What shaped a minibinder's predicted binding to an M1 aminopeptidase domain protein

The site posed a problem of mixed chemistry: its helices exposed aromatic rings, which are usually best covered by nonpolar groups, close to lysines and a glutamate, which are costly to take out of water. It belonged to a Peptidase M1 membrane alanine aminopeptidase domain-containing protein from Spirochaetota, and the binder was a three-helix protein of 67 residues.

Target sequence: MEKINSILSGIDILISYRKNENVISQKLLGYAEEIIEYYNKTLGFYPYKKLLINPGFKSSFGGYPDRKDKIYLHGVNMFEVKPIEYWKWILSHEIAHIYFGFCIC

Starting binder: SDEEKLELLLRALEGIRLSMRLVEEIDDDPEVKEHIRRITSGIEELEEKIESGSVSAEEAIEIFARI

Predicted starting complex, target first:
């Protein structure tokens, strides 16, 4: 597993990715930054210091929150089968759950 | 407040909807279309419940957890 990160407004966004997915993972990181910026503006906060985005191993496509600040992206050959914009949508959906799955506070 | 939480939830739902519109324009995969349909239906039902005042903030958040 290789990793890239970006720090946006004090939030450390980390993506772990499979070998040979560096270019696509950089696009995905950019989308995560856009989504966090959108939610920071419209919701006013992000509840953690990190956002962890990892590849999953399930054959079904989609996102899955493993912990409150971690997201798995599942699917065999996912970037070959789904356009990268699909994964932007999945991220926007799963990051919203980070806010409200923890909004017991 | 309950009103603030509901407003924040409505804003998050709008964010999801905006990103789904981008995907709908470019992706013809039947599995993606079905997934978008399910999420859209869940969002619309939740928005109706919030707008009609038929759910509390806690109930709305629990419904969202299943979307």
């Amino acid at each position: 597993m290789e990793k890239i990160n970006s720090i946006l407004s004090g939030i450390d966004i980390l993506i772990s990715y499979r070998k040979n997915e560096n270019v696509i993972s950089q696009k995905l990181l950019g989308y995560a930054e856009e989504i966090i910026e959108y939610y920071n503006k419209t919701l006013g906060f992000y509840p953690y210091k990190k956002l962890l985005i990892n590849p999953g191993f399930k054959s079904s496509f989609g996102g899955y929150p493993d912990r409150k600040d971690k997201i798995y992206l599942h699917g065999v050959n996912m970037f070959e089968v789904k356009p990268i914009e699909y994964w932007k949508w999945i991220l926007s959906h799963e990051i919203a759950h980070i806010y409200f799955g923890f909004c017991i506070c | 407040s309950d009103e603030e939480k509901l407003e924040l939830l409505l804003r998050a739902l709008e964010g999801i909807r905006l990103s789904m519109r981008l995907v709908e324009e470019i992706d013809d995969d039947p599995e993606v279309k079905e997934h978008i349909r399910r999420i859209t239906s869940g969002i619309e039902e939740l928005e109706e419940k919030i707008e009609s005042g038929s759910v509390s903030a806690e109930e709305a958040i629990e419904i969202f957890a299943r979307i």

All structures and changes in binding described here were computed, and none was measured. Mutations were always in the binder, and each step was built on and compared with the current lead, initially the starting design.

Step 1. Serine went in place of Arg11 and asparagine in place of Ile16, both in helix 1. Arg11 had rested on target Thr42 and hydrogen-bonded to its backbone, while Ile16 had covered target His93 and Ala96. The pair was predicted to impair binding, and the model could not place the binder reliably. Losing arginine's reach or putting an amide on a nonpolar contact could each have been responsible.

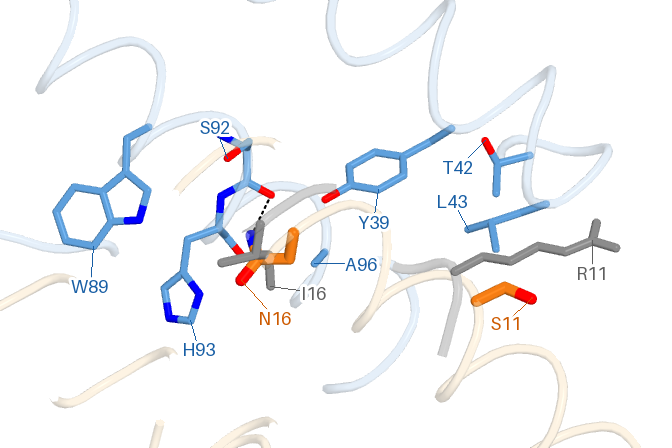
Serine in place of Arg11 and asparagine in place of Ile16 near target Thr42, His93 and Ala96, with old side chains gray, new ones orange and target residues blue. The close-ups each come from a single predicted structure, whose polar contacts are dashed; only those that persist from model to model count as bonds in the text.

Step 2. Phenylalanine in place of Leu8 came with leucine in place of Phe64. Leu8 had touched target Leu43 and Phe100, and Phe64, in helix 3, had lain against target Ala96, His97 and Phe100. The result was a large predicted loss, with no dependable bound structure. Both new residues were hydrophobic, so shape probably mattered around target Phe100.

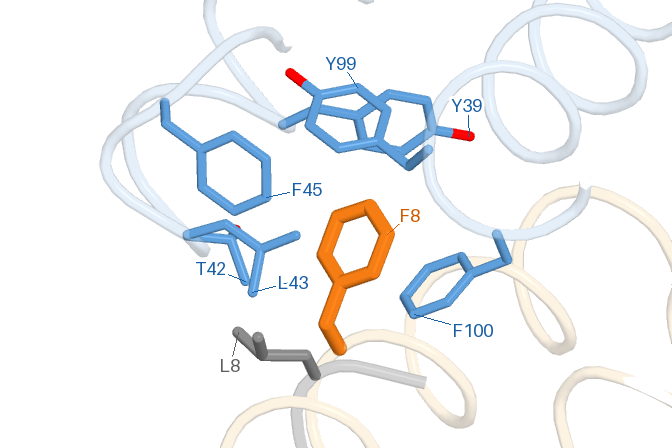
Phenylalanine in place of Leu8, near target Leu43 and Phe100.

Step 3. Glutamate was put in place of Leu22, a helix 1 residue that had only grazed target Lys88. This was predicted to improve binding and became the current lead. Glu22 formed a salt bridge with that lysine, so the likely benefit was turning an underused hydrophobic side chain into a partner for a positive charge.

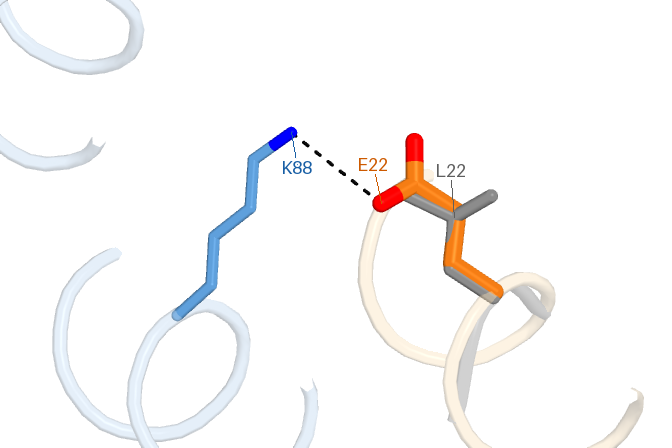
Glutamate in place of Leu22, beside target Lys88.

Step 4. Glutamate went in place of Arg11 and threonine in place of Ile67. Arg11 had bonded to the backbone of target Thr42 and touched target Leu43, while the terminal Ile67 had brushed target His93 and His97. By the model, this design was far less likely to bind, and its position on the target was uncertain. Glutamate cannot normally donate a hydrogen bond as arginine does, a plausible cause, although Thr67 may have contributed.

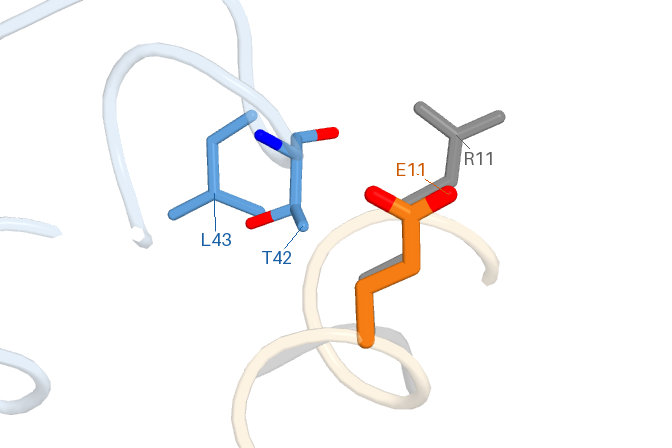
Glutamate in place of Arg11, near target Thr42 and Leu43.

Step 5. This step put threonine in place of Ser19 and alanine in place of Val23. Ser19 had touched target Trp89 and hydrogen-bonded to target Ser92, and Val23 had met target Glu85, Tyr86 and Trp89. The pair outperformed the current lead in silico and replaced it. Thr19 kept the hydrogen bond while packing against target Lys88, Trp89 and Ser92. Ala23 only skimmed valine's partners, and binder His35 gained contact with target Tyr86. Threonine's extra methyl may have filled space while alanine allowed a closer approach, but neither was tested alone.

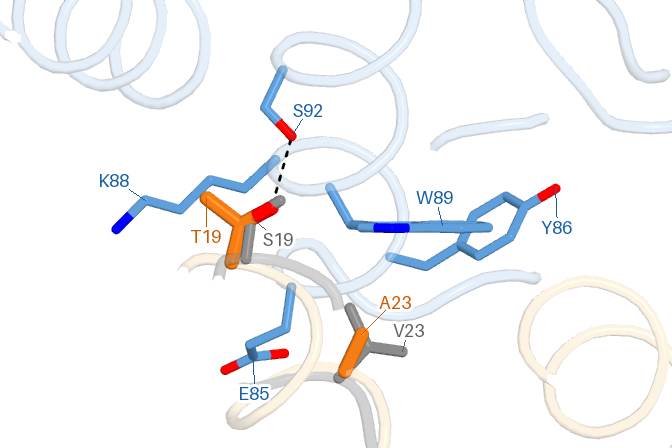
Threonine in place of Ser19 and alanine in place of Val23, with target Glu85, Tyr86, Lys88, Trp89 and Ser92.

Step 6. Tyrosine went in place of Ile39 and glutamine in place of Phe64. Ile39, in helix 2, had leaned on target Trp89, and Phe64 on target Ala96, His97 and Phe100. A predicted loss followed. Tyr39 added a hydrogen bond to target His93, but Gln64 made only faint contacts, and binder Ile16 left target Ala96. The new bond probably did not repay the missing ring.

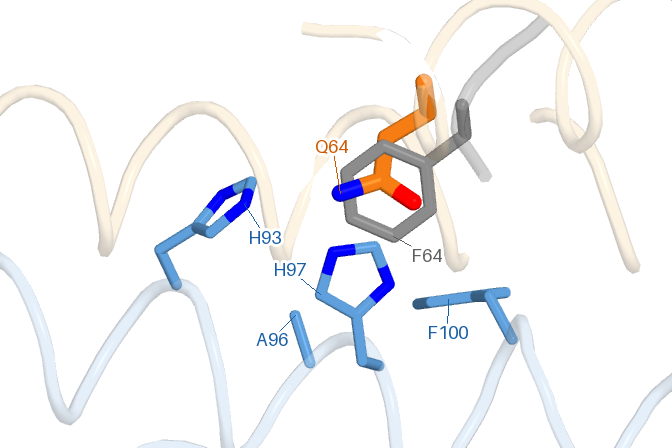
Glutamine in place of Phe64, with target His93, Ala96, His97 and Phe100.

Step 7. Glycine in place of Met20 was paired with alanine in place of Ile26. The methionine had contacted target Trp89 and the isoleucine target Pro83. The model found this design more likely to bind, and it became the current lead. Gly20 hardly reached the tryptophan, but binder Ala23 and Ala26 settled against target Glu85. Binder Ile39 also gained target His93, and binder Ile61 gained target Ile104, although two other contacts lapsed. Removing bulk may have let the whole binder seat better, despite glycine's usual cost in a helix.

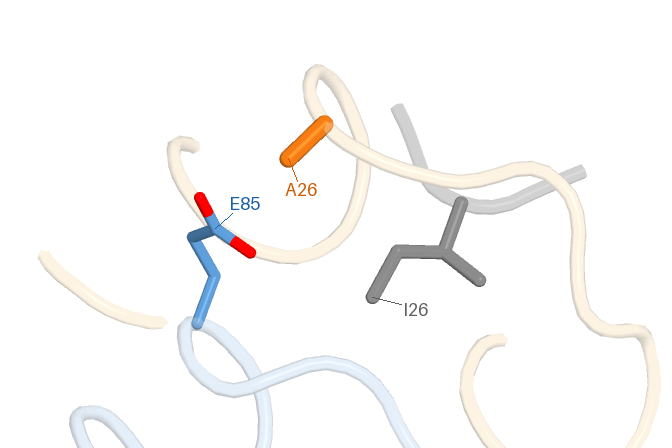
Alanine in place of Ile26 beside target Glu85, with the old binder superimposed on the new pose.

Step 8. Lysine was introduced in place of both Arg17 and His35. Arg17 had no lasting target contact, whereas His35 had hydrogen-bonded to target Tyr86 and packed against it and target Trp89. The variant underperformed in silico. Lys17 also stayed clear of the target. Lys35 still touched Trp89 and bonded to the backbone of target Phe61, but lost Tyr86, and the salt bridge from binder Glu22 disappeared. A flexible amine seemed a poor substitute for a ring that could both pack and hydrogen-bond.

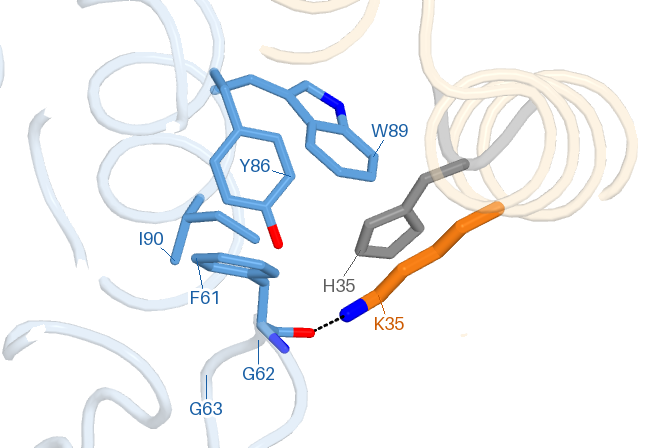
Lysine in place of His35, with target Phe61, Tyr86 and Trp89.

Step 9. The only mutation was arginine in place of Leu8, which had sat against target Leu43 and Phe100. It was predicted to impair binding. Arg8 reached the same two residues, but binder Lys5 and Ile61 lost target Ile104, and binder Ile16 lost target Ala96. A long, charged side chain probably fitted this nonpolar patch less well and disturbed the packing around it.

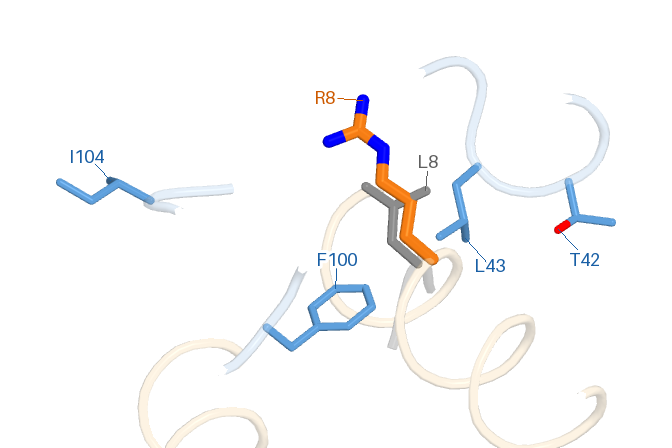
Arginine in place of Leu8, with target Leu43, Phe100 and Ile104.

Step 10. Serine went in place of Ala23, which had touched target Glu85, and glutamate in place of the loop residue Asp27, which had touched target Pro83. Predicted binding was essentially unchanged, so the current lead stayed. Both contacts survived, and Ser23 added a hydrogen bond to the backbone of target Tyr86. Such a bond can bring little when it merely replaces one to water.

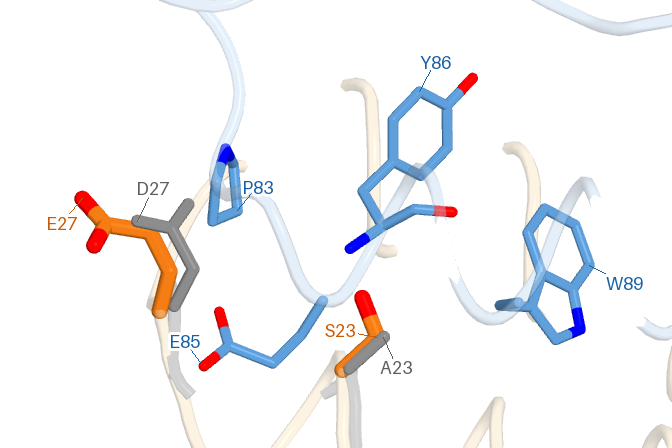
Serine in place of Ala23 and glutamate in place of Asp27, with target Pro83, Glu85 and Tyr86.

Step 11. Valine in place of Arg11 was combined with aspartate in place of Leu18. Arg11 had packed against target Thr42 and Leu43, bonded to the Thr42 backbone and made a backbone hydrogen bond with target Tyr38. Leu18 had just brushed that tyrosine. The outcome was a predicted loss. Val11 retained the packing and the Tyr38 bond but lost the bond to Thr42, and Asp18 had no stable contact. The missing donor may explain this, though aspartate is also a poor helix former.

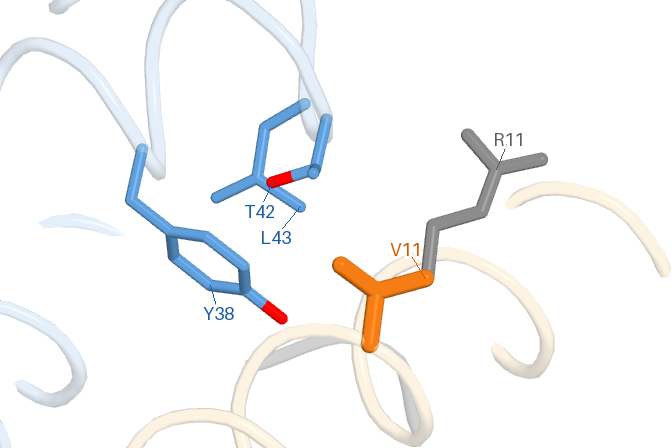
Valine in place of Arg11, with target Tyr38, Thr42 and Leu43.

Step 12. Arginine was tried in place of Glu7, a helix 1 residue without a regular target partner. It performed about as well in silico and was not retained. Arg7 found no partner either, which presumably explained why reversing the charge mattered so little.

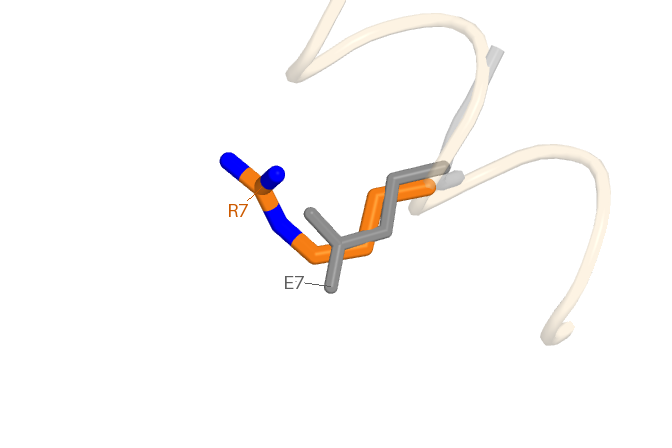
Arginine in place of Glu7, with no target residue near enough to draw.

Step 13. Asparagine went in place of Glu14 and leucine in place of Phe64. Glu14 had grazed target Tyr38, while Phe64 had spanned target His93, Ala96, His97 and Phe100. By the model, binding became less likely. Asn14 gained a hydrogen bond to Tyr38, but Leu64 held only His97 and Phe100, and packing was lost at binder Ile16, Ile39 and Ile61. Leucine probably could not cover the same area as the flat ring.

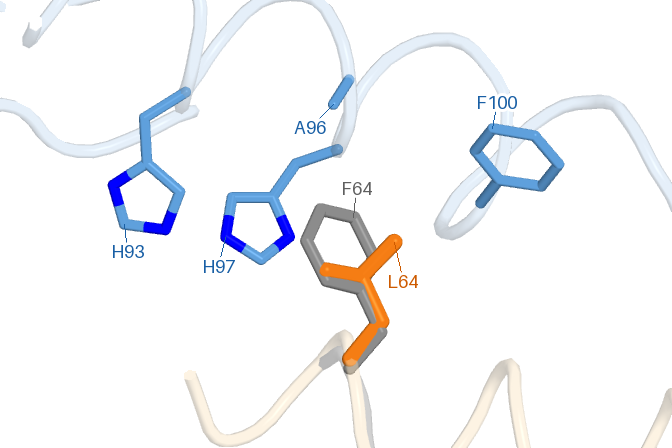
Leucine in place of Phe64, with target His93, Ala96, His97 and Phe100.

Step 14. Leucine was put in place of Ile61, which had packed from helix 3 against target Phe100, Ile104 and Cys105. This single mutation was predicted to impair binding. Leu61 kept only Phe100, and binder Ile16 and Phe64 each lost a contact. Since the two side chains are isomers, the position of the branch was the likely cause.

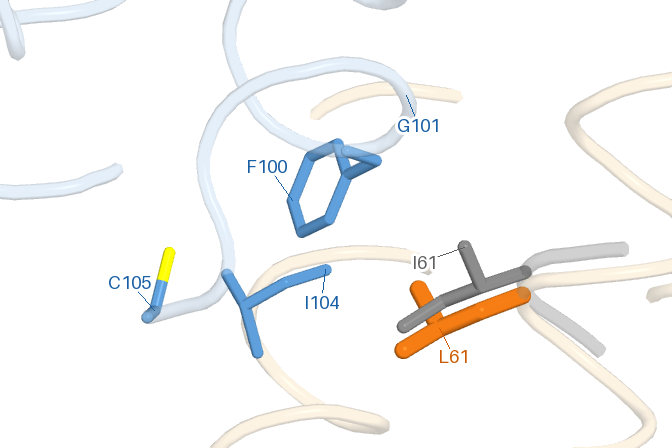
Leucine in place of Ile61, with target Phe100, Ile104 and Cys105.

Step 15. Serine in place of Leu18 came with lysine in place of His35. Leu18 had lightly touched target Tyr38, and His35 had engaged target Tyr86 and Trp89. The pair underperformed in silico. Ser18 had no persistent contact, Lys35 only brushed target Phe61 and Gly62, and the salt bridges from binder Glu22 and Glu31 to target Lys88 and Lys82 were lost. The resemblance to step 8 pointed to Lys35, although it was never isolated.

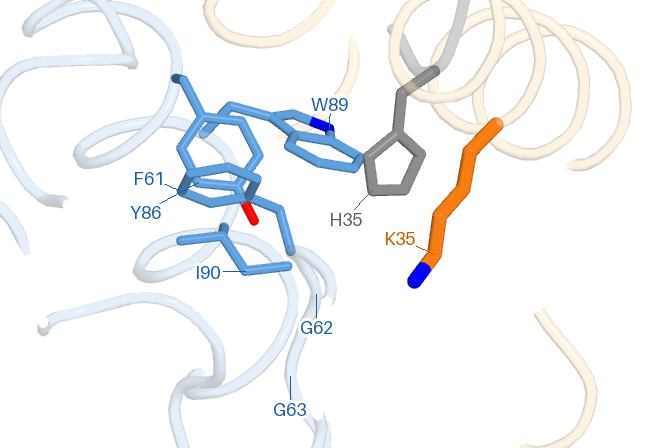
Lysine in place of His35, with target Phe61, Gly62, Tyr86 and Trp89.

Step 16. Valine went in place of Ile16 and threonine in place of Ile61. Ile16 had covered target His93 and Ala96, and Ile61 target Phe100, Ile104 and Cys105. The model predicted a loss. Val16 kept His93 and made a backbone hydrogen bond with target Trp89 but missed Ala96, while Thr61 kept only Phe100. Both retained isoleucine's branching, so it seemed that branching without its length was insufficient.

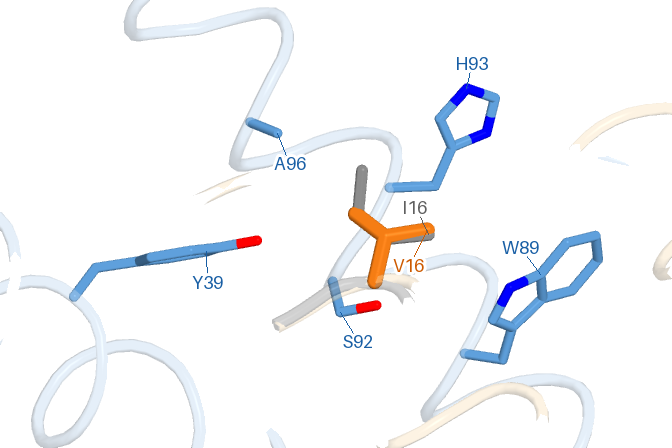
Valine in place of Ile16, with target Trp89, His93 and Ala96.

Step 17. Lysine in place of Ala23 accompanied tyrosine in place of Ile36. The alanine had rested on target Glu85 and the isoleucine on target Trp89. This design was less likely to bind, by the model. Tyr36 still met the tryptophan, but Lys23 formed no salt bridge or other steady contact, and binder Ala26 and Asp27 lost target Glu85 and Pro83. Extra bulk at either position may have lifted this end of the binder away.

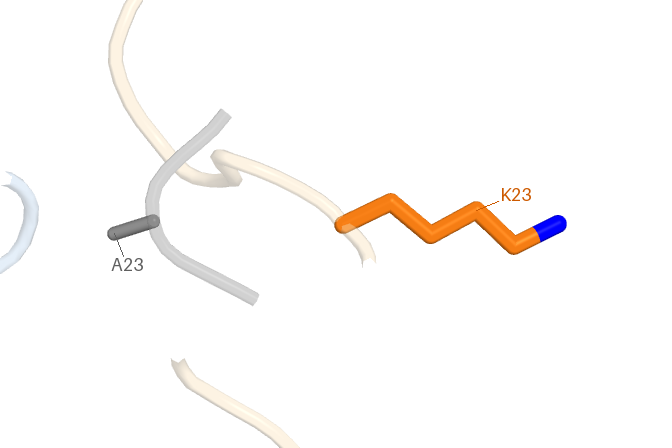
Lysine in place of Ala23, with the old binder superimposed on the new pose and no target residue near enough to draw.

Step 18. Valine was placed in place of Glu14, which had only skimmed target Tyr38. There was no appreciable predicted change, and the current lead stayed. Val14 touched the tyrosine just as lightly, suggesting that this position was too peripheral for the swap to matter.

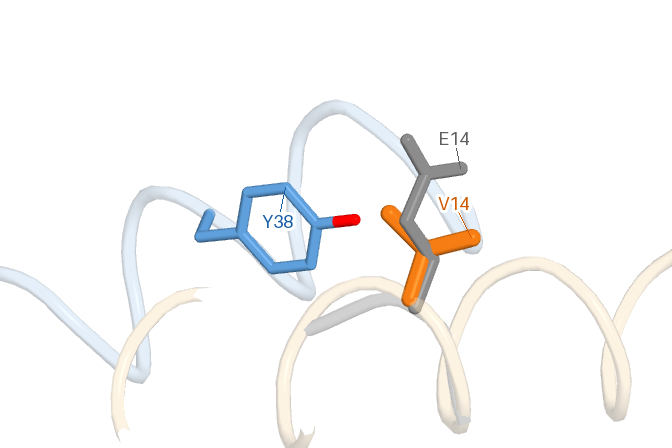
Valine in place of Glu14, beside target Tyr38.

The best design overall came from step 7 and carried Thr19, Gly20, Glu22, Ala23 and Ala26, all in helix 1. It showed a large predicted gain over the start, with a confidently modelled interface.

Final binder: SDEEKLELLLRALEGIRLTGREAEEADDDPEVKEHIRRITSGIEELEEKIESGSVSAEEAIEIFARI

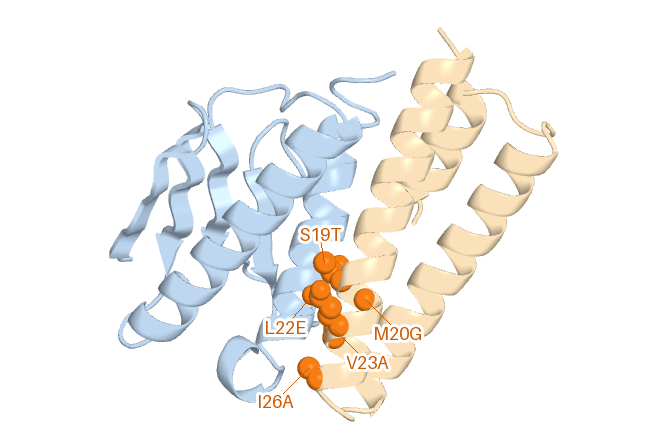
The whole final complex, with the target pale blue, the binder pale orange and side chains that differ from the start shown as orange spheres.

The predictions favored well-fitted nonpolar side chains over the target surface formed by Leu43, His93, Ala96, His97, Phe100 and Ile104. Single mutations supported leucine over arginine at binder position 8 and isoleucine over leucine at 61, while paired mutations suggested keeping Ile16 and Phe64. Around target Trp89, the preferred design used Thr19, His35, Ile36 and Ile39, with the first two also hydrogen-bonding to target Ser92 and Tyr86.

Toward the edges, the model favored glutamate at binder position 22 for target Lys88, small residues at 20, 23 and 26, and, less certainly, arginine at 11 for the backbone of target Thr42. Binder Asp29 and Glu31 paired with target Lys82 but were never varied, and positions 7 and 14 tolerated the single swaps tried. The predictions argued against putting charged, polar or differently shaped side chains into the hydrophobic contacts, adding bulk near target Glu85, or giving up established packing for a new hydrogen bond.